# Nanobody substitutions at the surface of ribosomal protein uL14

The target is large ribosomal subunit protein uL14 from Fusobacterium nucleatum subsp. nucleatum.

Target sequence: MVQQQTILNVADNSGAKKLMVIRVLGGSRKRFGKIGDIVVASVKEAIPGGNVKKGDIVKAVIVRTRKETRRDDGSYIKFDDNAGVVINNNNEPRATRIFGPVARELRARNFMKILSLAIEVI

Starting nanobody, numbered sequentially along the chain: QVQLVETGGGLVQPGGSLRLSCTASGFISDIAELHWVRQAPGKGLEWLSSIFIKGSNPSYADSVKGRFTISRDNAKNTLYLQMNSLQPDDTAVYFCAREDYSPYEEDKEYWGQGTQVTVSS

Backbone model:
């Protein structure tokens, strides 16, 4: 379950590697984030010399969670990690590549560019 | 309580440039996103640009990308908007806005009073 202080793996080539969640956006007092939610996070690890630096604050969208996501057909999806993709204020990825699978629930939240850059959507 | 004051508006000829400033006073959170927004006469609010206080990468609306540059001086608590290649349809009241994302409080949104920019011959 993604919440304040959760560490997200970065699933893109933005230069950030690990994010720590500060705030889950989407309403007053929202504590828990699910796939497709936007978080405000601090960069905990970054590649040296990249455009994103350790200590930066960024927005990211949750693209994978360890916790199960229930689907309308009664099935569940879960991933081996909690992961995010760094986005700009237009909700588009800053990066040009997405690493690993992303959940198709992103379509309902209108993250179509992330879906188009991902190799696998599940 | 945060107060925001915009300055630097005025009259400029088409193709000209202006630099807007927005100075914040009061309590200043490190976890904040700073925005420029404009409102042309008779129109709604148009978001232009944003940057986090602790961020390396600003965002821009397509309508201003390449012409406007957001920047900040955190030591002076001042946000800037450099506007180049101004055209008459850039005429508007320009506002700065601040969103504080404190983990201990509800999100807080602060707005300045705005500064008029007029682009005409």
């Amino acid at each position: 379950m993604v919440q304040q202080q959760t560490i997200l793996n970065v699933a893109d080539n933005s230069g950030a590697k690990k994010l720590m969640v500060i705030r889950v956006l989407g309403g007053s007092r929202k504590r828990f984030g699910k796939i497709g939610d936007i978080v405000v996070a601090s960069v905990k690890e970054a590649i040296p010399g990249g455009n994103v630096k350790k200590g930066d604050i960024v927005k990211a969208v949750i693209v994978r969670t360890r916790k199960e996501t229930r689907r309308d057909d009664g099935s569940y999806i879960k991933f081996d990690d909690n992961a995010g993709v760094v986005i700009n204020n237009n909700n588009e990825p800053r990066a040009t590549r997405i690493f690993g699978p992303v959940a198709r629930e992103l379509r309902a939240r209108n993250f179509m560019k992330i879906l188009s850059l991902a190799i696998e959507v599940i | 309580q945060v107060q925001l004051v915009e300055t630097g508006g005025g009259l400029v000829q088409p193709g000209g440039s202006l630099r807007l400033s927005c100075t914040a006073s009061g309590f200043i959170s490190d976890i904040a996103e700073l925005h420029w927004v404009r409102q042309a006469p008779g129109k709604g609010l148009e978001w232009l640009s944003s940057i986090f206080i602790k961020g390396s990468n600003p965002s821009y609306a397509d309508s201003v990308k390449g012409r406007f540059t957001i920047s900040r001086d955190n030591a002076k608590n001042t946000l800037y908007l450099q506007m180049n290649s101004l055209q008459p349809d850039d005429t508007a009241v320009y506002f700065c806005a601040r969103e504080d994302y404190s983990p201990y409080e509800e999100d807080k949104e602060y707005w300045g009073q705005g500064t008029q920019v007029t682009v005409s011959s």

All structures and binding effects described here are computed predictions, and none has been measured.

## CDR2 and the acidic stretch of CDR3

The first design, Lys54Asn, replaces a CDR2 lysine that lies against target Ile57 and shares a backbone hydrogen bond with it. It is predicted to bind far worse than the starting nanobody. Asn54 only grazes target Gly55 and Ile57, and neighbouring contacts rearrange, suggesting that a short polar side chain holds this loop poorly.

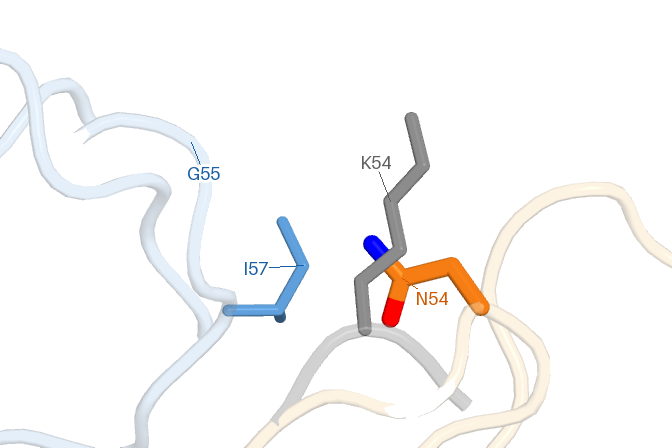
Lys54Asn beside target Gly55 and Ile57, with the old side chain in gray, the new one in orange and target residues in blue. Dashes in these pictures mark polar contacts in a single prediction; some don't hold up in repeat predictions, and the text doesn't count them.

Glu106Asp shortens a CDR3 residue that forms a salt bridge with target Arg29 and both touches and hydrogen-bonds to Ser28. Predicted binding is essentially unchanged, and the substitution is not kept. Aspartate preserves the salt bridge and hydrogen bond, so the extra reach of glutamate appears dispensable.

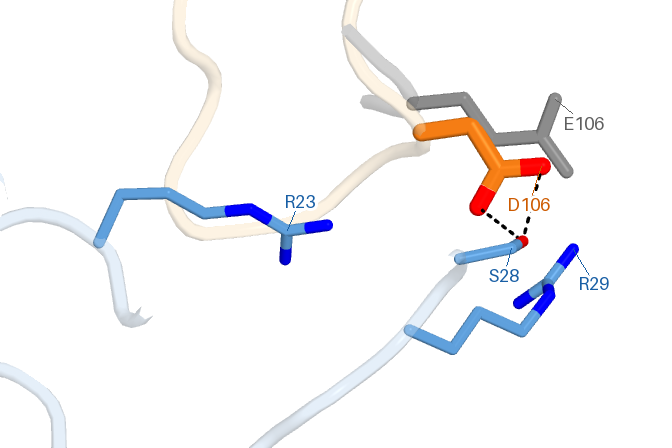
Glu106Asp with target Arg23, Ser28 and Arg29.

In CDR2, Asn57Gly removes a side chain that hydrogen-bonds to the backbone of target Asn51 and rests on Arg94, which the residue's own backbone also binds. The design comes out behind in the prediction. Glycine retains only marginal contact with target Arg94, implying that this site benefits from a side chain.

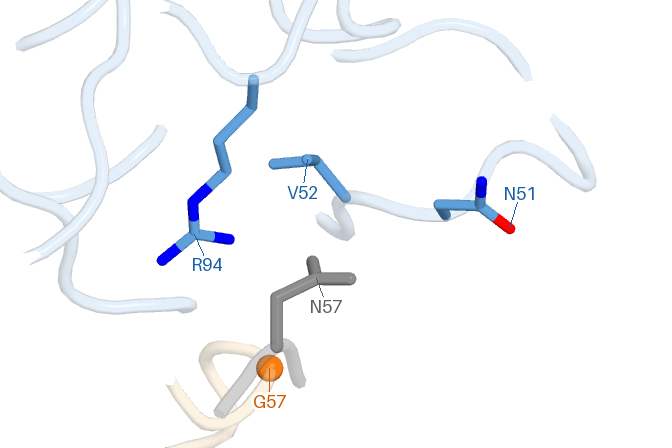
Asn57Gly with target Asn51, Val52 and Arg94.

Lys54Tyr puts an aromatic ring in place of the lysine lying along target Ile57. The modelled interface deteriorates sharply. The backbone hydrogen bond survives, but tyrosine does not pack against that isoleucine. Taken with the asparagine result, this suggests a preference for a long, flexible or positively charged side chain.

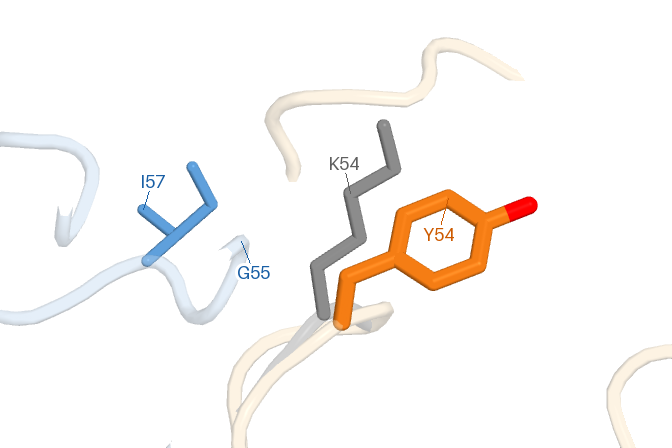
Lys54Tyr beside target Gly55 and Ile57.

Ser59Tyr enlarges a CDR2 serine that nestles against target Asn89 and hydrogen-bonds to its backbone and to Arg94. The substitution is expected to hurt greatly. The nanobody can no longer be placed reliably, plausibly because the ring does not fit this close polar site.

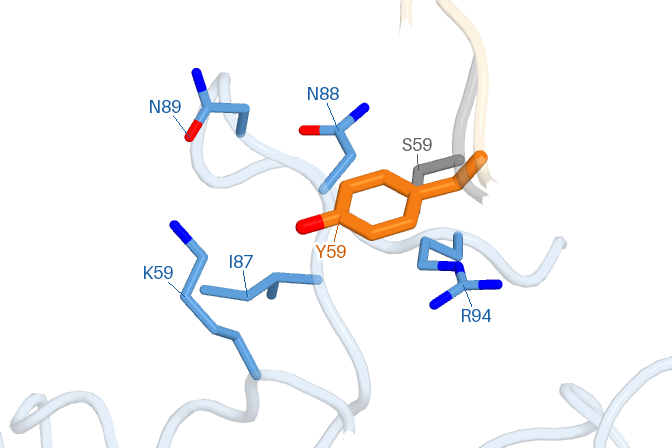
Ser59Tyr near target Lys59, Asn89 and Arg94, with the old binder laid onto the new pose.

Pro58Ile changes the adjacent proline, which only brushes target Arg94. This design falls far behind in the prediction, with no dependable binding mode. So faint a contact does not explain the result, although proline may help shape CDR2 by restricting its backbone.

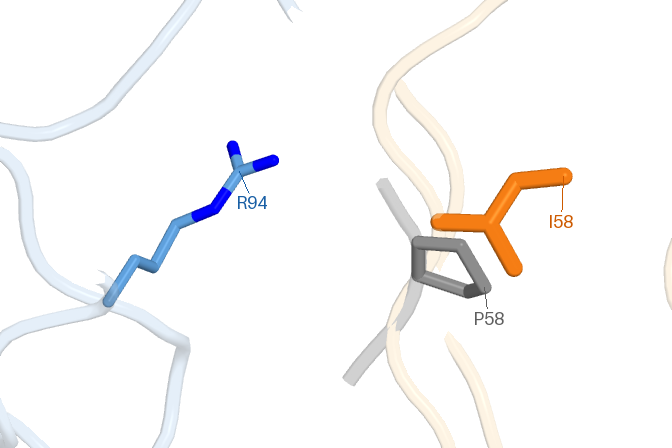
Pro58Ile beside target Arg94.

## Contacts across the three loops

Ser50His + Gly55Lys + Pro103Ser + Asp107Trp alters CDR2 and CDR3 together. Binder Asp107 forms a salt bridge with target Arg23. The others make glancing contacts: Ser50 with target Asn89, Gly55 with target Asp56 and Ile57, and Pro103 with target Gln4 and Ile22. The combination is predicted to impair binding severely and yields no trustworthy pose. Added bulk or altered loop flexibility could be responsible, but no substitution can be singled out.

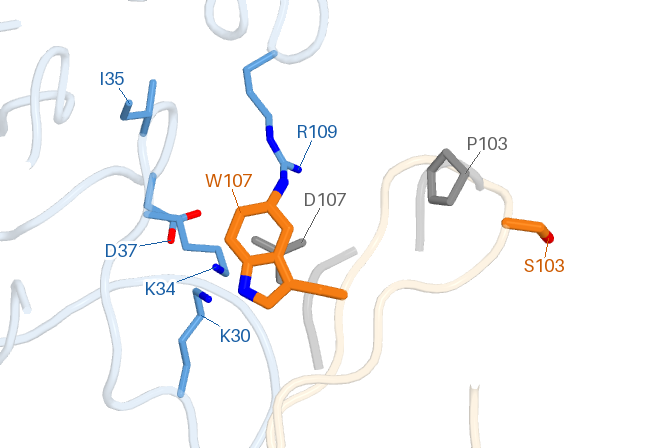
Asp107Trp and Pro103Ser near target Lys30, Lys34, Ile35, Asp37 and Arg109, with the old binder laid onto the new pose.

In Ile28Thr + Ile53Thr + Asn57Gly + Glu105Asp, neither isoleucine has a lasting target contact, whereas Asn57 engages target Asn51 and Arg94, and the Glu105 backbone binds target Arg23. The design is predicted to bind far worse than the running best. Asp105 keeps the backbone bond, but Gly57 disengages, and binder Trp47 and Phe52 lose packing despite new contacts elsewhere. Because Asn57Gly alone costs less, the other substitutions probably add to the damage.

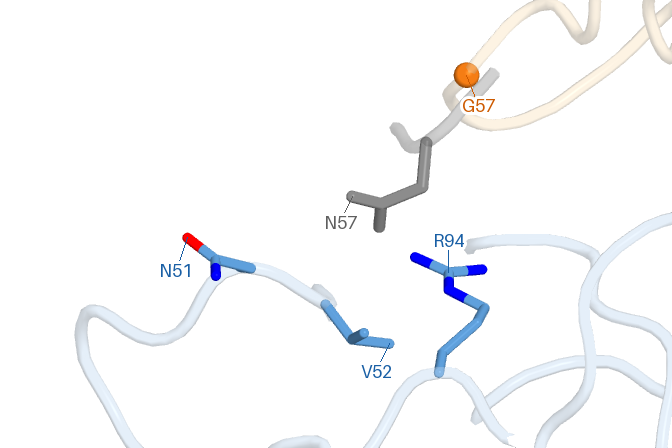
The Asn57Gly substitution of this combination, with target Asn51, Val52 and Arg94.

Tyr101Glu exchanges a CDR3 ring that covers target Leu25 and Val40 for a carboxylate. The modelled interface deteriorates greatly, leaving the nanobody's position uncertain. A charged group is costly to strip of water, which probably makes it a poor partner for this hydrophobic patch.

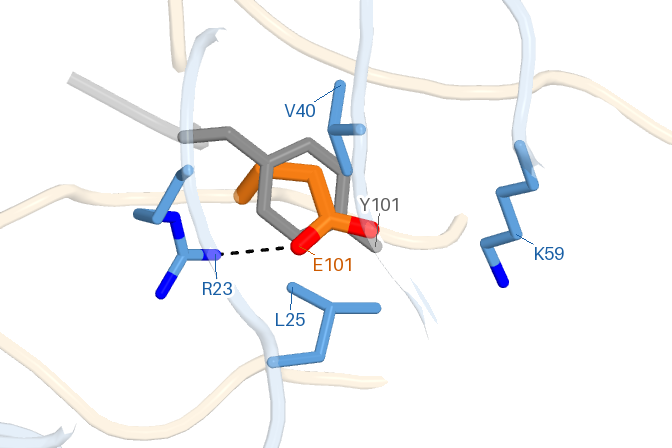
Tyr101Glu with target Arg23, Leu25, Val40 and Lys59.

Glu33Ala removes the CDR1 carboxylate that pairs with target Lys59. It comes out far behind in the prediction, so the starting nanobody remains the running best. No reliable complex emerges, consistent with the salt bridge acting as an anchor.

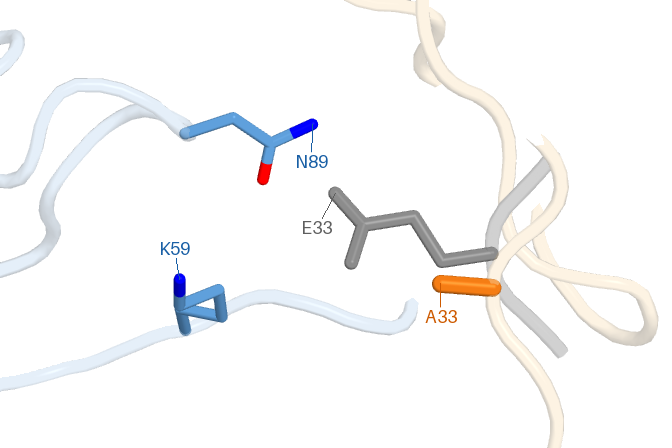
Glu33Ala with target Lys59 and Asn89.

## The surfaces around target Arg94 and Arg23

Asn57Leu replaces the amide that contacts target Asn51 and Arg94 with a hydrocarbon of similar size. The design is predicted to bind far better and becomes the running best. Leucine gives up the hydrogen bond to target Asn51, keeps the backbone bond and packing with Arg94, and also reaches Val52. Nonpolar coverage of the valine and the arginine's aliphatic stem would explain why leucine surpasses asparagine and glycine trails both.

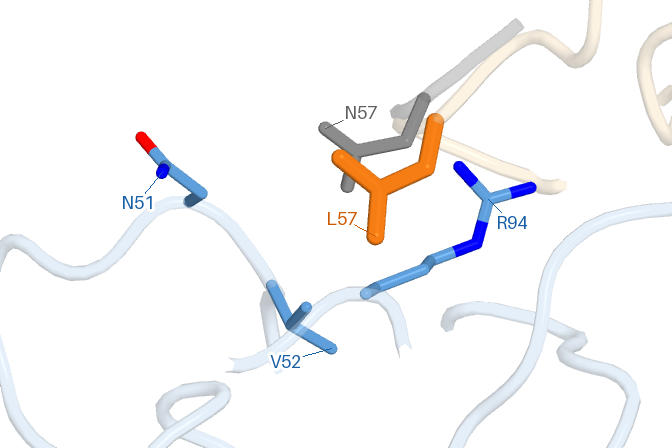
Asn57Leu with target Asn51, Val52 and Arg94.

On this background, Asp107Ile replaces the CDR3 salt-bridge partner of target Arg23. The substitution is expected to help and is carried forward. Ile107 lies against that arginine, while binder Tyr101 gains packing with it and a hydrogen bond to target Lys59. Closer packing apparently outweighs the ion pair, perhaps because salt bridges near water often contribute little.

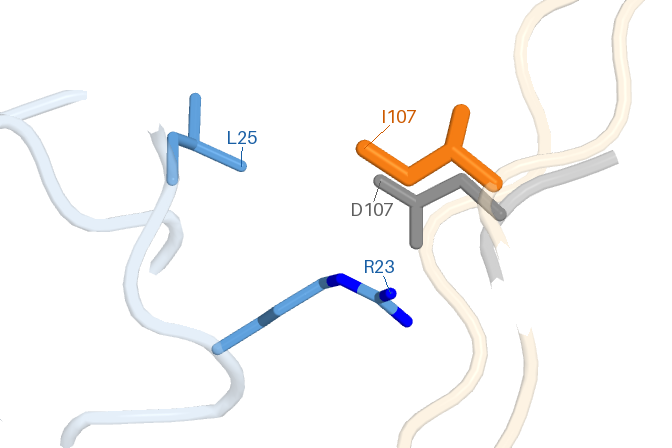
Asp107Ile with target Arg23 and Leu25.

## The target strands and their flanking contacts

Phe52Arg + Lys54Val + Ser102Tyr + Glu105Trp replaces a phenylalanine seated on target Val40, Ile57, Val58 and Lys59. The other residues bond through their backbones, Lys54 to target Ile57, and Ser102 and Glu105 to target Arg23. The design lands far behind the running best in the prediction, without a credible pose. Placing a charge on the largely hydrophobic phenylalanine site is a plausible cause, though its effect is not isolated.

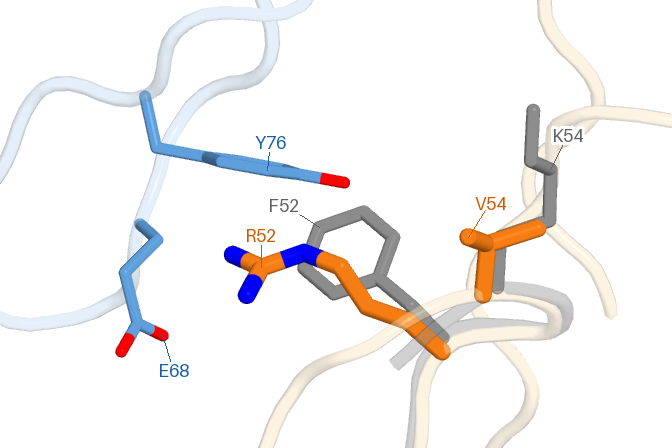
Phe52Arg and Lys54Val near target Glu68 and Tyr76, with the old binder laid onto the new pose.

Glu33Asp shortens the glutamate that pairs with target Lys59 and now also hydrogen-bonds to target Asn89. This is predicted to impair binding greatly, and no well-defined complex results. Since alanine also fares poorly, the position seems to need glutamate's reach as well as its charge.

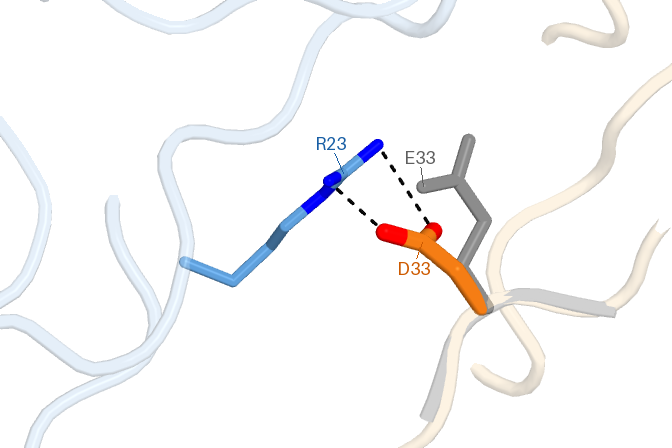
Glu33Asp near target Arg23, with the old binder laid onto the new pose.

Ile28Thr + Lys54Arg + Ser102Asp + Glu106Pro spans all three loops. Ile28 has no persistent target contact, the backbones of Lys54 and Ser102 bind target Ile57 and Arg23 respectively, and Glu106 now only skims target Arg23, Ser28 and Arg29. The modelled interface improves slightly, and all four substitutions are kept. Arg54 retains its backbone bond, packs against target Ile57 and adds a hydrogen bond to the backbone of target Gly55. Asp102 keeps the bond to target Arg23, which Pro106 scarcely touches, and Thr28 remains unengaged. Arg54 fits the inferred preference for a long cationic residue, but the gain cannot be assigned to it alone.

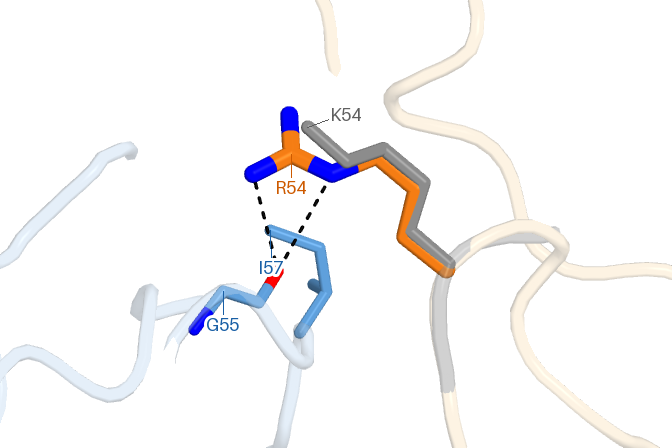
Lys54Arg beside target Gly55 and Ile57.

## The interface as a whole

The best design carries Ile28Thr + Lys54Arg + Asn57Leu + Ser102Asp + Glu106Pro + Asp107Ile. It is predicted to bind far better than the starting nanobody, with a confidently modelled interface.

Final sequence: QVQLVETGGGLVQPGGSLRLSCTASGFTSDIAELHWVRQAPGKGLEWLSSIFIRGSLPSYADSVKGRFTISRDNAKNTLYLQMNSLQPDDTAVYFCAREDYDPYEPIKEYWGQGTQVTVSS

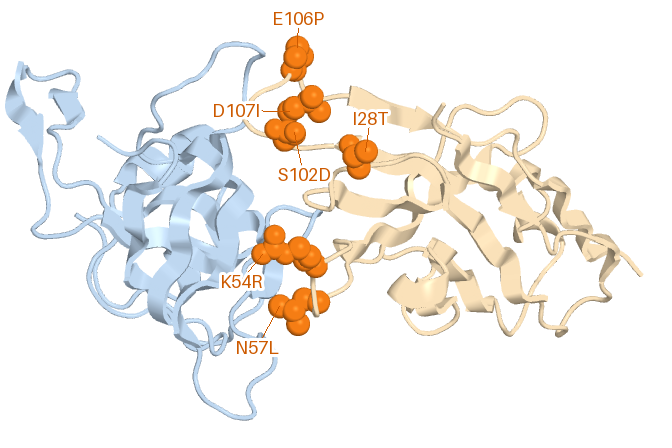
The final complex, with the target in pale blue, the binder in pale orange and side chains that differ from the start as orange spheres.

The predictions favor a binder that covers the hydrophobic face of the target strands with aromatic residues, Phe52 and Tyr101, and reaches target Lys59 with a glutamate at position 33. They favor aliphatic side chains beside the target arginines: above all Leu57 against target Val52 and Arg94, and also Ile107 against target Arg23. Elsewhere in CDR2, they prefer a long, positive residue at 54, proline at 58 and a small polar serine at 59, while position 106 in CDR3 appears tolerant.

The changes to avoid, according to these predictions, are shortening binder Glu33, making position 101 acidic, placing asparagine or tyrosine at 54, removing the side chain at 57, exchanging Pro58 for isoleucine and introducing a bulky ring at 59.